# Antibody Fv variants against a bacterial plasmid stabilization protein

The target was a bacterial plasmid stabilization protein: MTYRVVFAPEAEAQLIDLYRFIAEAAAPSIAAAYTEAIIRSCETLAHFPQRGIARDDIRPGLRMTHFKKKTMIAYSIMDETVAVIGIFYGGQDYGALLGGT

The starting Fv, with heavy (HC) and light (LC) chains each numbered sequentially, was: VH: EVQLVQSGAEVKKPGASVKVSCKASGYTFTDYSMHWVRQAPGQGLEWIGGILAAIGTPKYRQKFQGRVTMTADTSTSTVYMELSSLRSEDTAVYYCARIALDEEDGELHFAFDVWGQGTLVTVSS VL: DVQVTQSPSSLSASVGDRVTITCRSSQSLTDSREPIGLSWYLHKPGKAPQLLIYETSNRASGVPDRFSGSGSGTDFTLTISSLQPEDFATYYCMQASVHLSTFGQGTKVEIK

A model of the two together, with the target as the first chain:
């Protein structure tokens, strides 16, 4: 049995914002390829959800993994579901965004 | 080998328009946005706007909305910036600059990595 | 509109000095819903600006390792560990977002 991967509304908004940023700075085909690859990378968590690094220091139950050099994927595991809760690109301060201060 | 070459200096009267060109070479012109930045005498750098060459869709700082037009000609790999209704405070050096992007990875660097040499525009009576 | 403020506006220094310039954004990157980058540029009269640092801390190609950047949230720093004669210039930070790029007002580094 594999885990079900879902995207939180915040993660969906972050993907849309990232697509828009790349498409306006570069060709739309580059933006589409990059964001689709992020989605596919998130979907692989269905098979090995524990592969990311535990970051309970930021938020209880948080795990993080990289996509390429600059994208951080934040997710949590509950029952048989992987919830992608954040997509952070480049200079974004994901620790502050996820910590809830 | 990446280069941005701008058109020569311009002298204009108040109320006129100026059109500055920026010719790109050494990269895939249509994959990168081009931006315009100016510096008035004694002032800092000011971003004016940018255009994605592939689709010709510009974005402008609100201050310039209605007075600036940016266009791209993919056949010559050239971006143009036209500023109308010129005022004395529009006297500045105008630079074009390219967005930094790793084309293979699609990763933006949030910066302008290649700049044109600058074009002095003087607005005087 | 995002505002970006540099400090100091100018400074005097000698060759070999450690120089620190700060850049403060009116909005935290932690509150942004879209990617934002901060970069640093060197600008000399009569020359085009030169990219030094992109994305807070990454040196651009060919930039000496005496230049370093750091920061998070609203506060960012450019450091020149040992000032050289060619480093006397005006320095700008720039904050970029999807819709807007904003330069700081500049910091002029002058010879003492």
């Amino acid at each position: 049995m594999t885990y079900r991967v879902v995207f939180a509304p915040e993660a969906e908004a972050q993907l849309i914002d990232l697509y828009r940023f790349i498409a306006e700075a570069a060709a739309p085909s580059i933006a589409a390829a990059y964001t689709e690859a992020i989605i596919r990378s998130c979907e692989t968590l269905a098979h090995f959800p524990q592969r990311g690094i535990a970051r309970d220091d930021i938020r209880p139950g948080l795990r993080m993994t990289h996509f390429k050099k600059k994208t951080m994927i934040a997710y949590s595991i509950m029952d048989e579901t992987v919830a992608v809760i954040g997509i952070f690109y480049g200079g974004q301060d994901y620790g502050a965004l996820l910590g809830g201060t | 080998e990446v280069q941005l070459v701008q058109s020569g200096a311009e002298v204009k009267k108040p109320g006129a328009s100026v059109k500055v060109s920026c010719k790109a070479s050494g990269y895939t012109f249509t994959d990168y946005s081009m931006h315009w930045v100016r510096q008035a005498p004694g002032q800092g750098l000011e971003w004016i706007g940018g255009i994605l060459a592939a689709i010709g869709t510009p974005k402008y700082r609100q201050k310039f909305q209605g007075r600036v037009t940016m266009t791209a000609d993919t056949s010559t790999s050239t971006v143009y910036m036209e500023l109308s209704s010129l005022r004395s405070e529009d006297t500045a050096v105008y630079y074009c600059a390219r967005i930094a992007l790793d084309e293979e990875d699609g990763e933006l660097h949030f910066a302008f990595d290649v700049w044109g040499q600058g074009t002095l525009v003087t607005v005087s009576s | 509109d995002v505002q970006v403020t540099q400090s100091p506006s100018s400074l005097s220094a000698s060759v070999g000095d450690r120089v620190t310039i700060t850049c403060r954004s009116s909005q935290s990157l932690t509150d942004s819903r879209e990617p934002i980058g901060l970069s640093w540029y060197l600008h000399k009269p009569g020359k085009a600006p030169q990219l030094l640092i992109y994305e807070t801390s990454n040196r651009a190609s060919g930039v000496p390792d005496r230049f370093s950047g750091s920061g998070s949230g609203t506060d960012f720093t450019l450091t020149i560990s040992s000032l050289q004669p060619e480093d006397f210039a005006t320095y700008y930070c720039m904050q970029a977002s999807v819709h807007l790029s904003t330069f700081g007002q500049g910091t002029k580094v002058e010879i003492k």

All structures and effects on binding described here were computed, not measured.

## HC CDR1 and the target helix at Ile30

The first design, HC D31S/L101Y, was a poorer predicted binder than the starting Fv. Originally, HC Asp31 lay against target Ile30 and formed a backbone-to-backbone hydrogen bond with target Ala27, while HC Leu101 in CDR3 had no consistent partner. The variant could not be placed reliably on the target, so contacts offered no explanation, and the starting Fv remained the parent sequence.

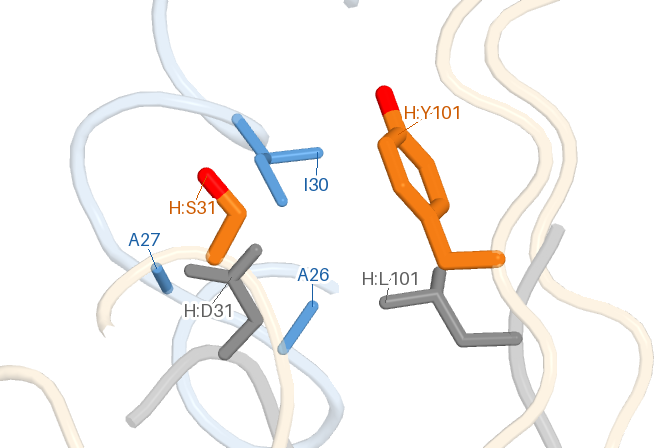
HC D31S/L101Y near target Ala26, Ala27 and Ile30, with old side chains in gray, new ones in orange and target residues in blue. Throughout, dashed lines are the polar contacts of just the one model drawn; the discussion ignores those that don't recur across predictions.

HC D31N was computed to be strongly favorable and became the parent sequence. Asn31 kept the contact with target Ile30 but gave up the hydrogen bond to Ala27, and HC Leu101 now reached Ile30 too. Asparagine is close to aspartate in shape but uncharged, which suggested that a neutral side chain suited this hydrophobic neighborhood better.

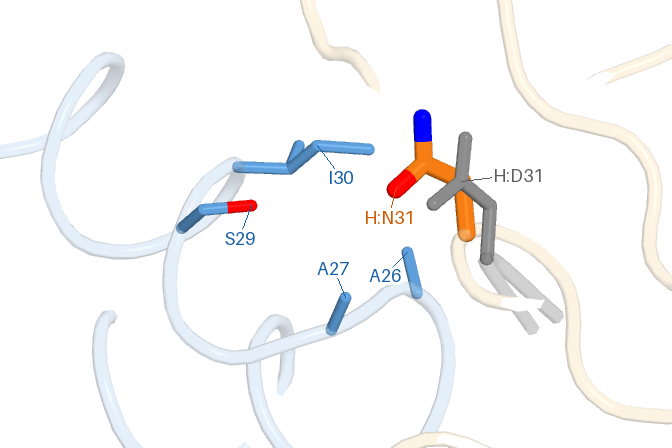
HC D31N beside target Ala26, Ala27, Ser29 and Ile30.

## Charged contacts at target Glu24 and the lysine loop

Pairing HC D105E/LC E34G gave a poorer predicted binder. In CDR3, HC Asp105 had formed a salt bridge with target Lys69. The longer glutamate still touched Lys68 and Lys69 but lost that bridge, and HC Leu101 left target Ile30. LC position 34 only grazed target Gln92 before and after. A new salt bridge between LC Arg33 and target Asp17 apparently did not compensate, and neither swap was kept.

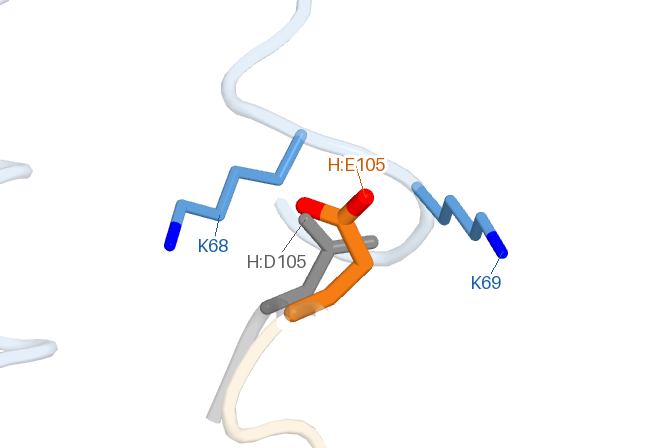
HC D105E with target Lys68 and Lys69.

HC K59E/G106E was computed to be strongly unfavorable. Reversing the charge at CDR2 position 59 removed a salt bridge with target Glu24. In CDR3, Glu106 made only glancing contact with target Ile30, Ala33 and Tyr34, engaging little more than glycine had. Repulsion from Glu24 or a carboxylate beside a largely nonpolar surface could each have contributed.

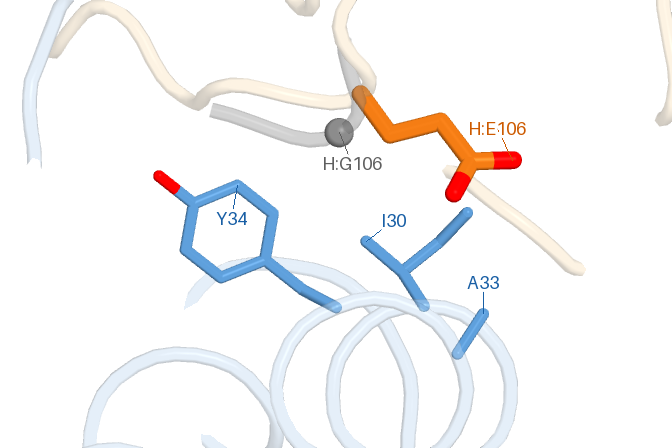
HC G106E facing target Ile30, Ala33 and Tyr34.

The design HC N31M/LC E55R was a much poorer predicted binder. In the parent sequence, HC Asn31 rested on target Ile30, and LC Glu55 in CDR2 formed a salt bridge with target Lys70. No dependable model of the new complex emerged. An arginine facing that lysine was a plausible liability, although its effect could not be separated from the methionine's.

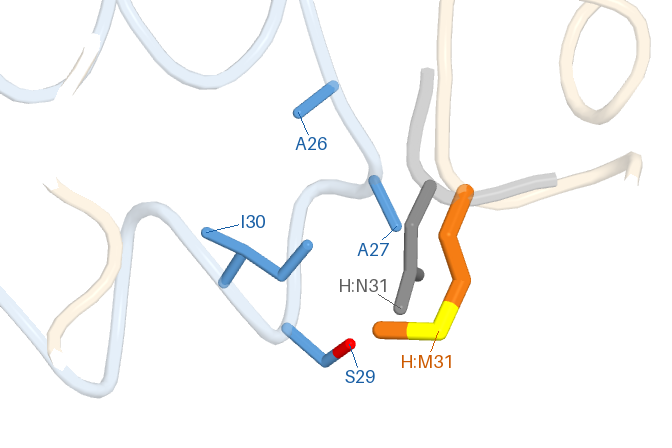
HC N31M with target Ala26, Ala27, Ser29 and Ile30.

With HC E107R/LC S32N, the computed effect was strongly unfavorable. HC Glu107 in CDR3 had nestled against target Tyr34, Lys69 and Lys70, hydrogen bonding to the tyrosine and to the backbone of both lysines. LC Ser32 had merely brushed target Gln92. The variant's placement was uncertain, but arginine cannot accept hydrogen bonds as a carboxylate does, making the HC swap the likelier cause.

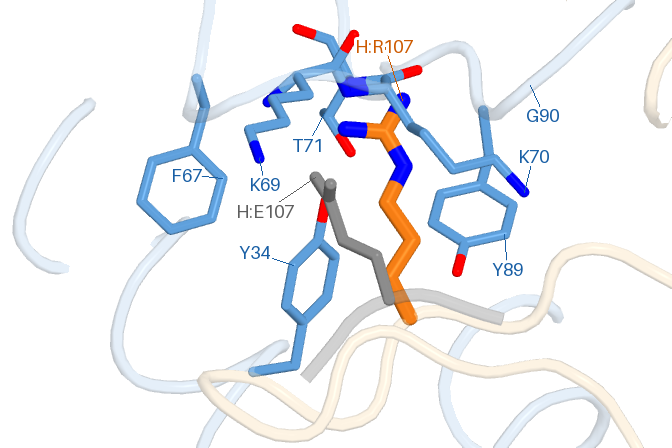
HC E107R, overlaid on the parent's pose, among target Tyr34, Lys69, Lys70 and Tyr89.

## LC CDR1

LC T30H was probably a poorer predicted binder and was not retained. Thr30 had made marginal contact with target Asp93, and the bulkier histidine found no stable partner. So small a change in contacts did little to explain the result.

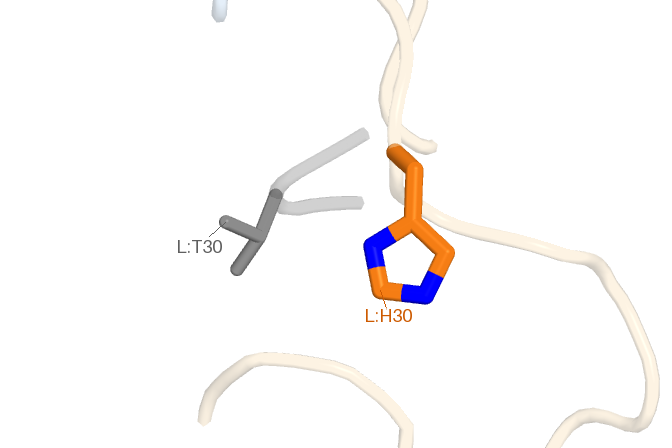
LC T30H, with the parent overlaid on the variant's pose and no target residue near enough to show.

HC N31D/LC P35Y was computed to be highly unfavorable. LC Pro35 had fitted against the aromatic rings of target Phe21 and Tyr89, whereas tyrosine only skimmed Phe21. HC Asp31 still met target Ile30 and added a hydrogen bond to Ser29. Because this swap undid the earlier large predicted gain, the tyrosine's own cost was unclear. The parent sequence still carried HC D31N alone.

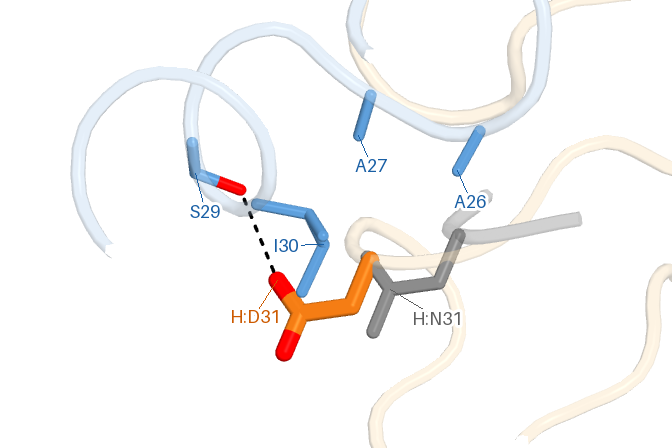
HC N31D next to target Ala26, Ala27, Ser29 and Ile30.

## Packing along the target helices

HC L52V/G106L produced a better predicted binder, and both swaps entered the parent sequence. In CDR2, the smaller Val52 stayed against target Glu24 but no longer reached Ala26. In CDR3, Leu106 settled onto target Ile30, which glycine had hardly contacted. Covering more of that hydrophobic side chain was a reasonable explanation, although neither swap was tested alone.

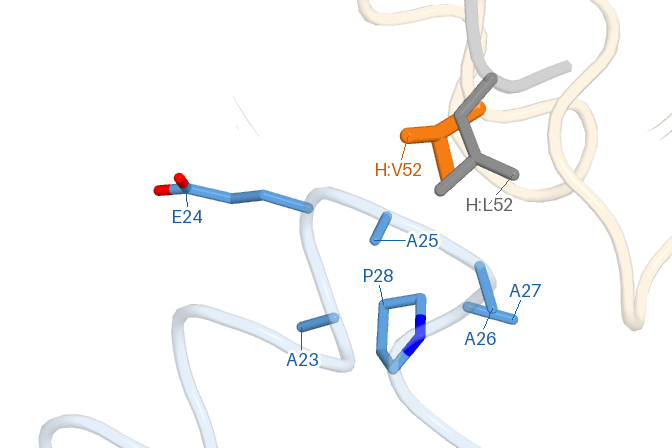
HC L52V alongside the target segment from Ala23 to Pro28.

The CDR3 pair HC L108V/F110L was computed to be favorable and was carried forward. Leu108 had contacted target Ile22 and Ala26; valine met Phe21 and Ala25 instead, preserving its backbone hydrogen bonds to Lys70 and Tyr89. HC position 110 shifted from target Ala25 to Phe21. Nearby, HC His109 gained contact with target Lys70, while LC Pro35 lost target Tyr89. Together, the smaller side chains may have let the loop fit more closely around Phe21.

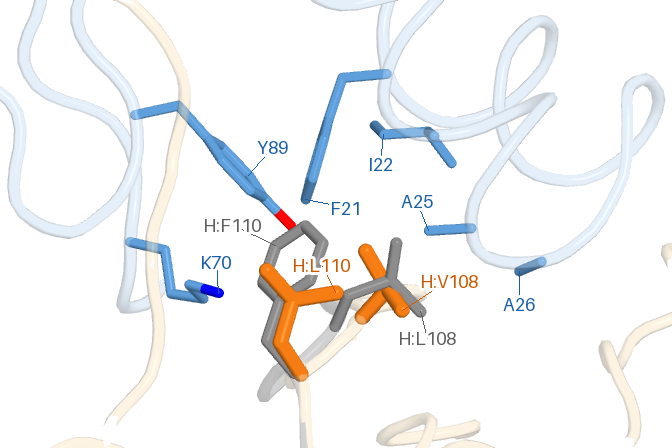
HC L108V/F110L among target Phe21, Ile22, Ala25, Ala26, Lys70 and Tyr89.

HC V52W made the Fv a poorer predicted binder. Tryptophan retained valine's contact with target Glu24 and extended to Ala23, so lost contacts did not account for the outcome. The large indole may have been awkward to accommodate at the end of this helix, and valine stayed.

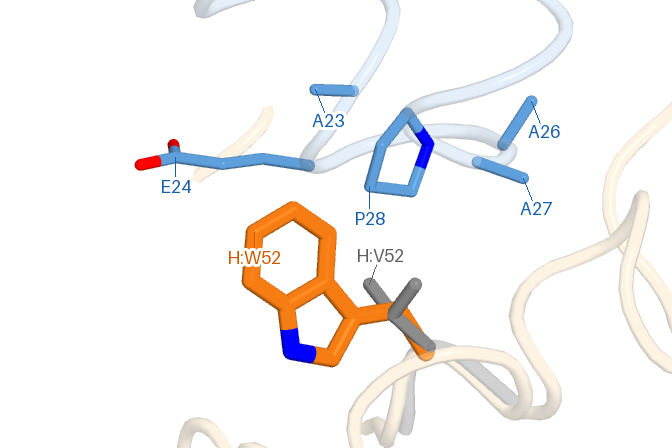
HC V52W near target Ala23, Glu24, Ala26, Ala27 and Pro28.

The swap HC N31S was computed to be neutral, and the parent sequence kept asparagine. Both side chains lay against target Ile30, supporting the idea that a small, uncharged residue mattered more here than the amide itself. The result also pointed to HC L101Y as the likelier liability in the first design, although the surrounding sequence had since changed.

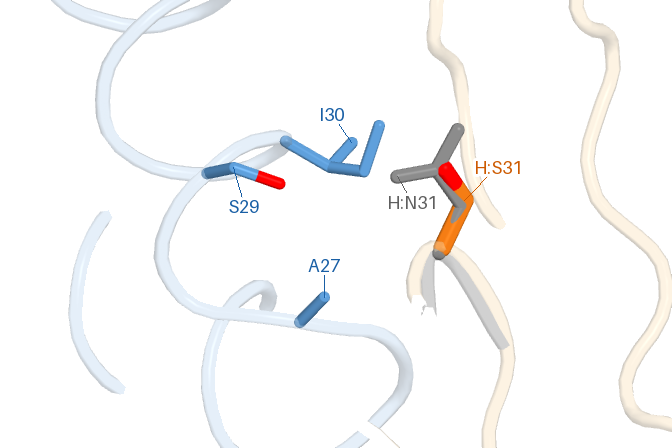
HC N31S beside target Ala27, Ser29 and Ile30.

## Around target Lys70 and Tyr89

LC E55Y was computed to be unfavorable. Glutamate had both leaned on target Lys70 and paired with its charge, whereas tyrosine only brushed target Phe21 and Tyr89. The losses spread to the other chain: HC His109 left Lys70, and HC Val108 lost its backbone hydrogen bond to that lysine and its contact with target Ala25. The salt bridge thus appeared to help position Lys70 for HC CDR3.

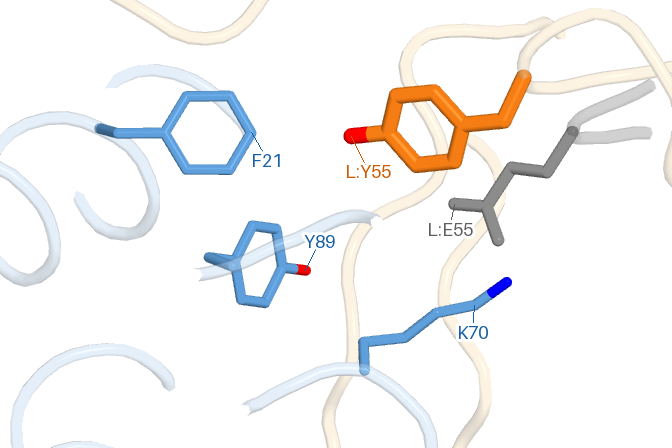
LC E55Y with target Phe21, Lys70 and Tyr89.

HC A54F/E107Y yielded a much poorer predicted binder. In CDR2, Phe54 made firmer contact with target Pro28 than alanine had. HC Tyr107 lay against target Lys70, Tyr89 and Gly90 but reproduced none of glutamate's hydrogen bonds. HC Asp105 also lost its salt bridge with target Lys68, and HC Val108 its backbone bond to Lys70. Added aromatic packing seemed a poor exchange for this polar network, though either swap could have contributed.

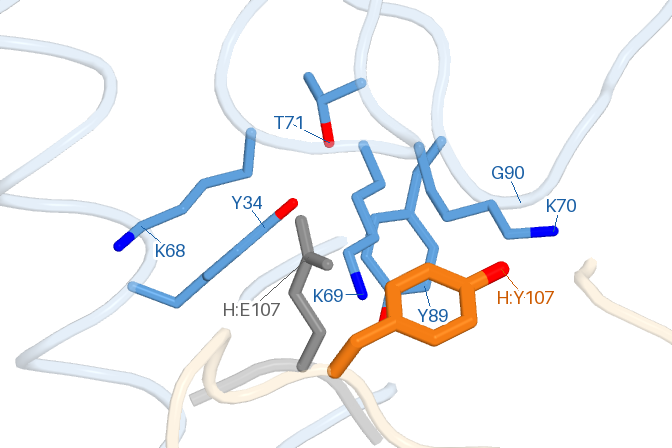
HC E107Y amid target Tyr34, Lys68 to Thr71, Tyr89 and Gly90.

The double charge reversal HC E107R/LC E55R was computed to be unfavorable, and both glutamates were retained. HC Arg107 touched target Tyr34, Lys70 and Tyr89 without the former hydrogen bonds, and LC Arg55 lost hold of Lys70. Salt bridges from HC Asp102 to target Lys69 and from HC Asp105 to target Lys68 also disappeared, consistent with repulsion from the basic loop. The contacts did not explain why the penalty was milder than in the earlier designs containing either arginine, which had a different parent and other swaps.

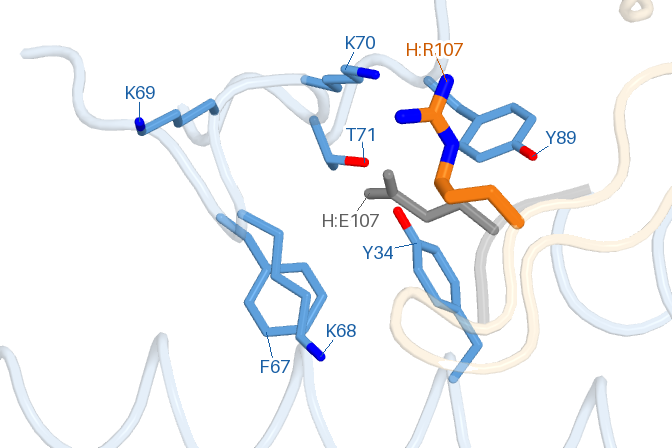
HC E107R with target Tyr34, Phe67 to Thr71, and Tyr89.

## HC CDR2 and CDR3 near target Pro28 and Ile30

HC I55T/K59G left predicted binding about the same and was not adopted. In CDR2, Thr55 rested on target Pro28 as isoleucine had, while Gly59 gave up the salt bridge with target Glu24. That bridge therefore seemed dispensable, unless threonine offset its loss. By inference, the earlier penalty for HC K59E/G106E owed more to one or both added carboxylates than to the missing lysine.

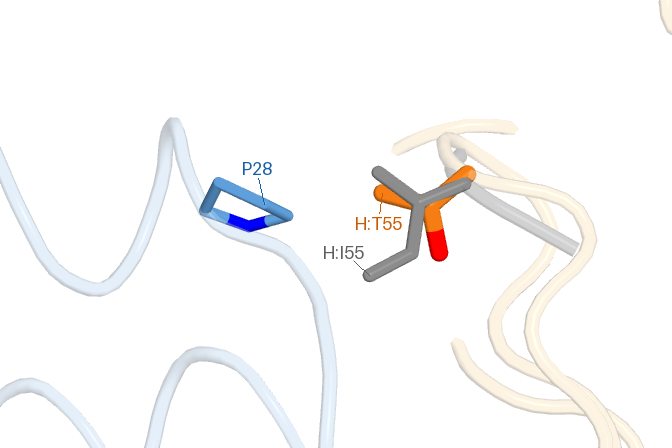
HC I55T beside target Pro28.

For HC L106R, the computed effect was neutral, and leucine remained. Arginine maintained the contact with target Ile30 and also reached Ala33. Its aliphatic stem could plausibly stand in for leucine while its charged tip stayed in solvent.

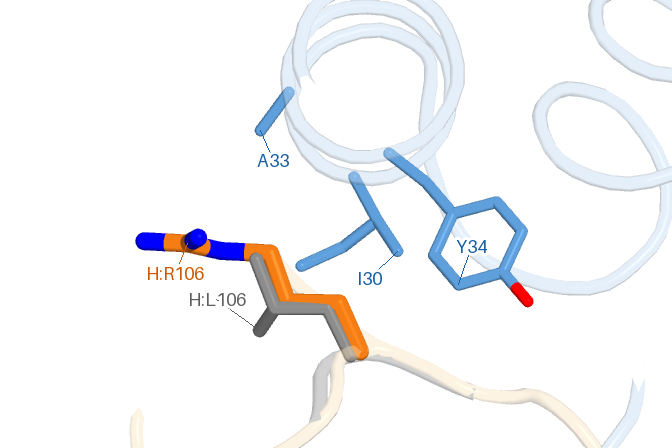
HC L106R facing target Ile30, Ala33 and Tyr34.

## The interface as a whole

The best design combined HC D31N/L52V/G106L/L108V/F110L with an unchanged LC. It was a far better predicted binder than the starting Fv, and its interface was modelled with confidence.

Its sequence was: VH: EVQLVQSGAEVKKPGASVKVSCKASGYTFTNYSMHWVRQAPGQGLEWIGGIVAAIGTPKYRQKFQGRVTMTADTSTSTVYMELSSLRSEDTAVYYCARIALDEEDLEVHLAFDVWGQGTLVTVSS VL: DVQVTQSPSSLSASVGDRVTITCRSSQSLTDSREPIGLSWYLHKPGKAPQLLIYETSNRASGVPDRFSGSGSGTDFTLTISSLQPEDFATYYCMQASVHLSTFGQGTKVEIK

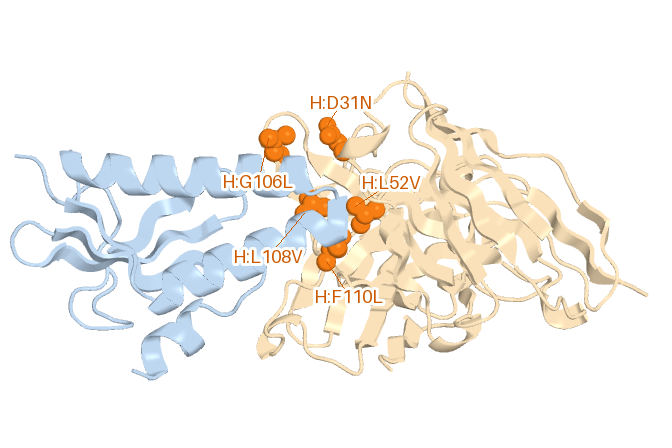
The whole final complex, with the target in pale blue, the Fv in pale orange and side chains that differ from the start as orange spheres.

The predictions favored acidic residues facing the target's Lys68 to Lys70 loop. HC Glu107 supplied hydrogen bonds to that loop's backbone and to target Tyr34, LC Glu55 paired with Lys70, and HC Asp102 and Asp105 added salt bridges. The backbone of HC Val108 tied CDR3 to target Lys70 and Tyr89.

Along the helices, the models favored side chains of modest size. Target Ile30 was well served by neutral asparagine or serine at HC position 31, together with HC Leu101 and leucine or arginine at HC position 106. Target Phe21 was surrounded by HC Val108 and Leu110 and by LC Pro35 and Val98. In HC CDR2, valine suited position 52, while positions 55 and 59 tolerated a joint change to smaller residues.

The predictions argued against aspartate at HC position 31, tryptophan at HC position 52, tyrosine at LC position 55 and probably histidine at LC position 30. On evidence from paired swaps only, they also disfavored replacing HC Glu107 with arginine or tyrosine, or LC Glu55 with arginine. Overall, they favored keeping the acidic network around the target's lysines intact, with compact, uncharged packing beside it.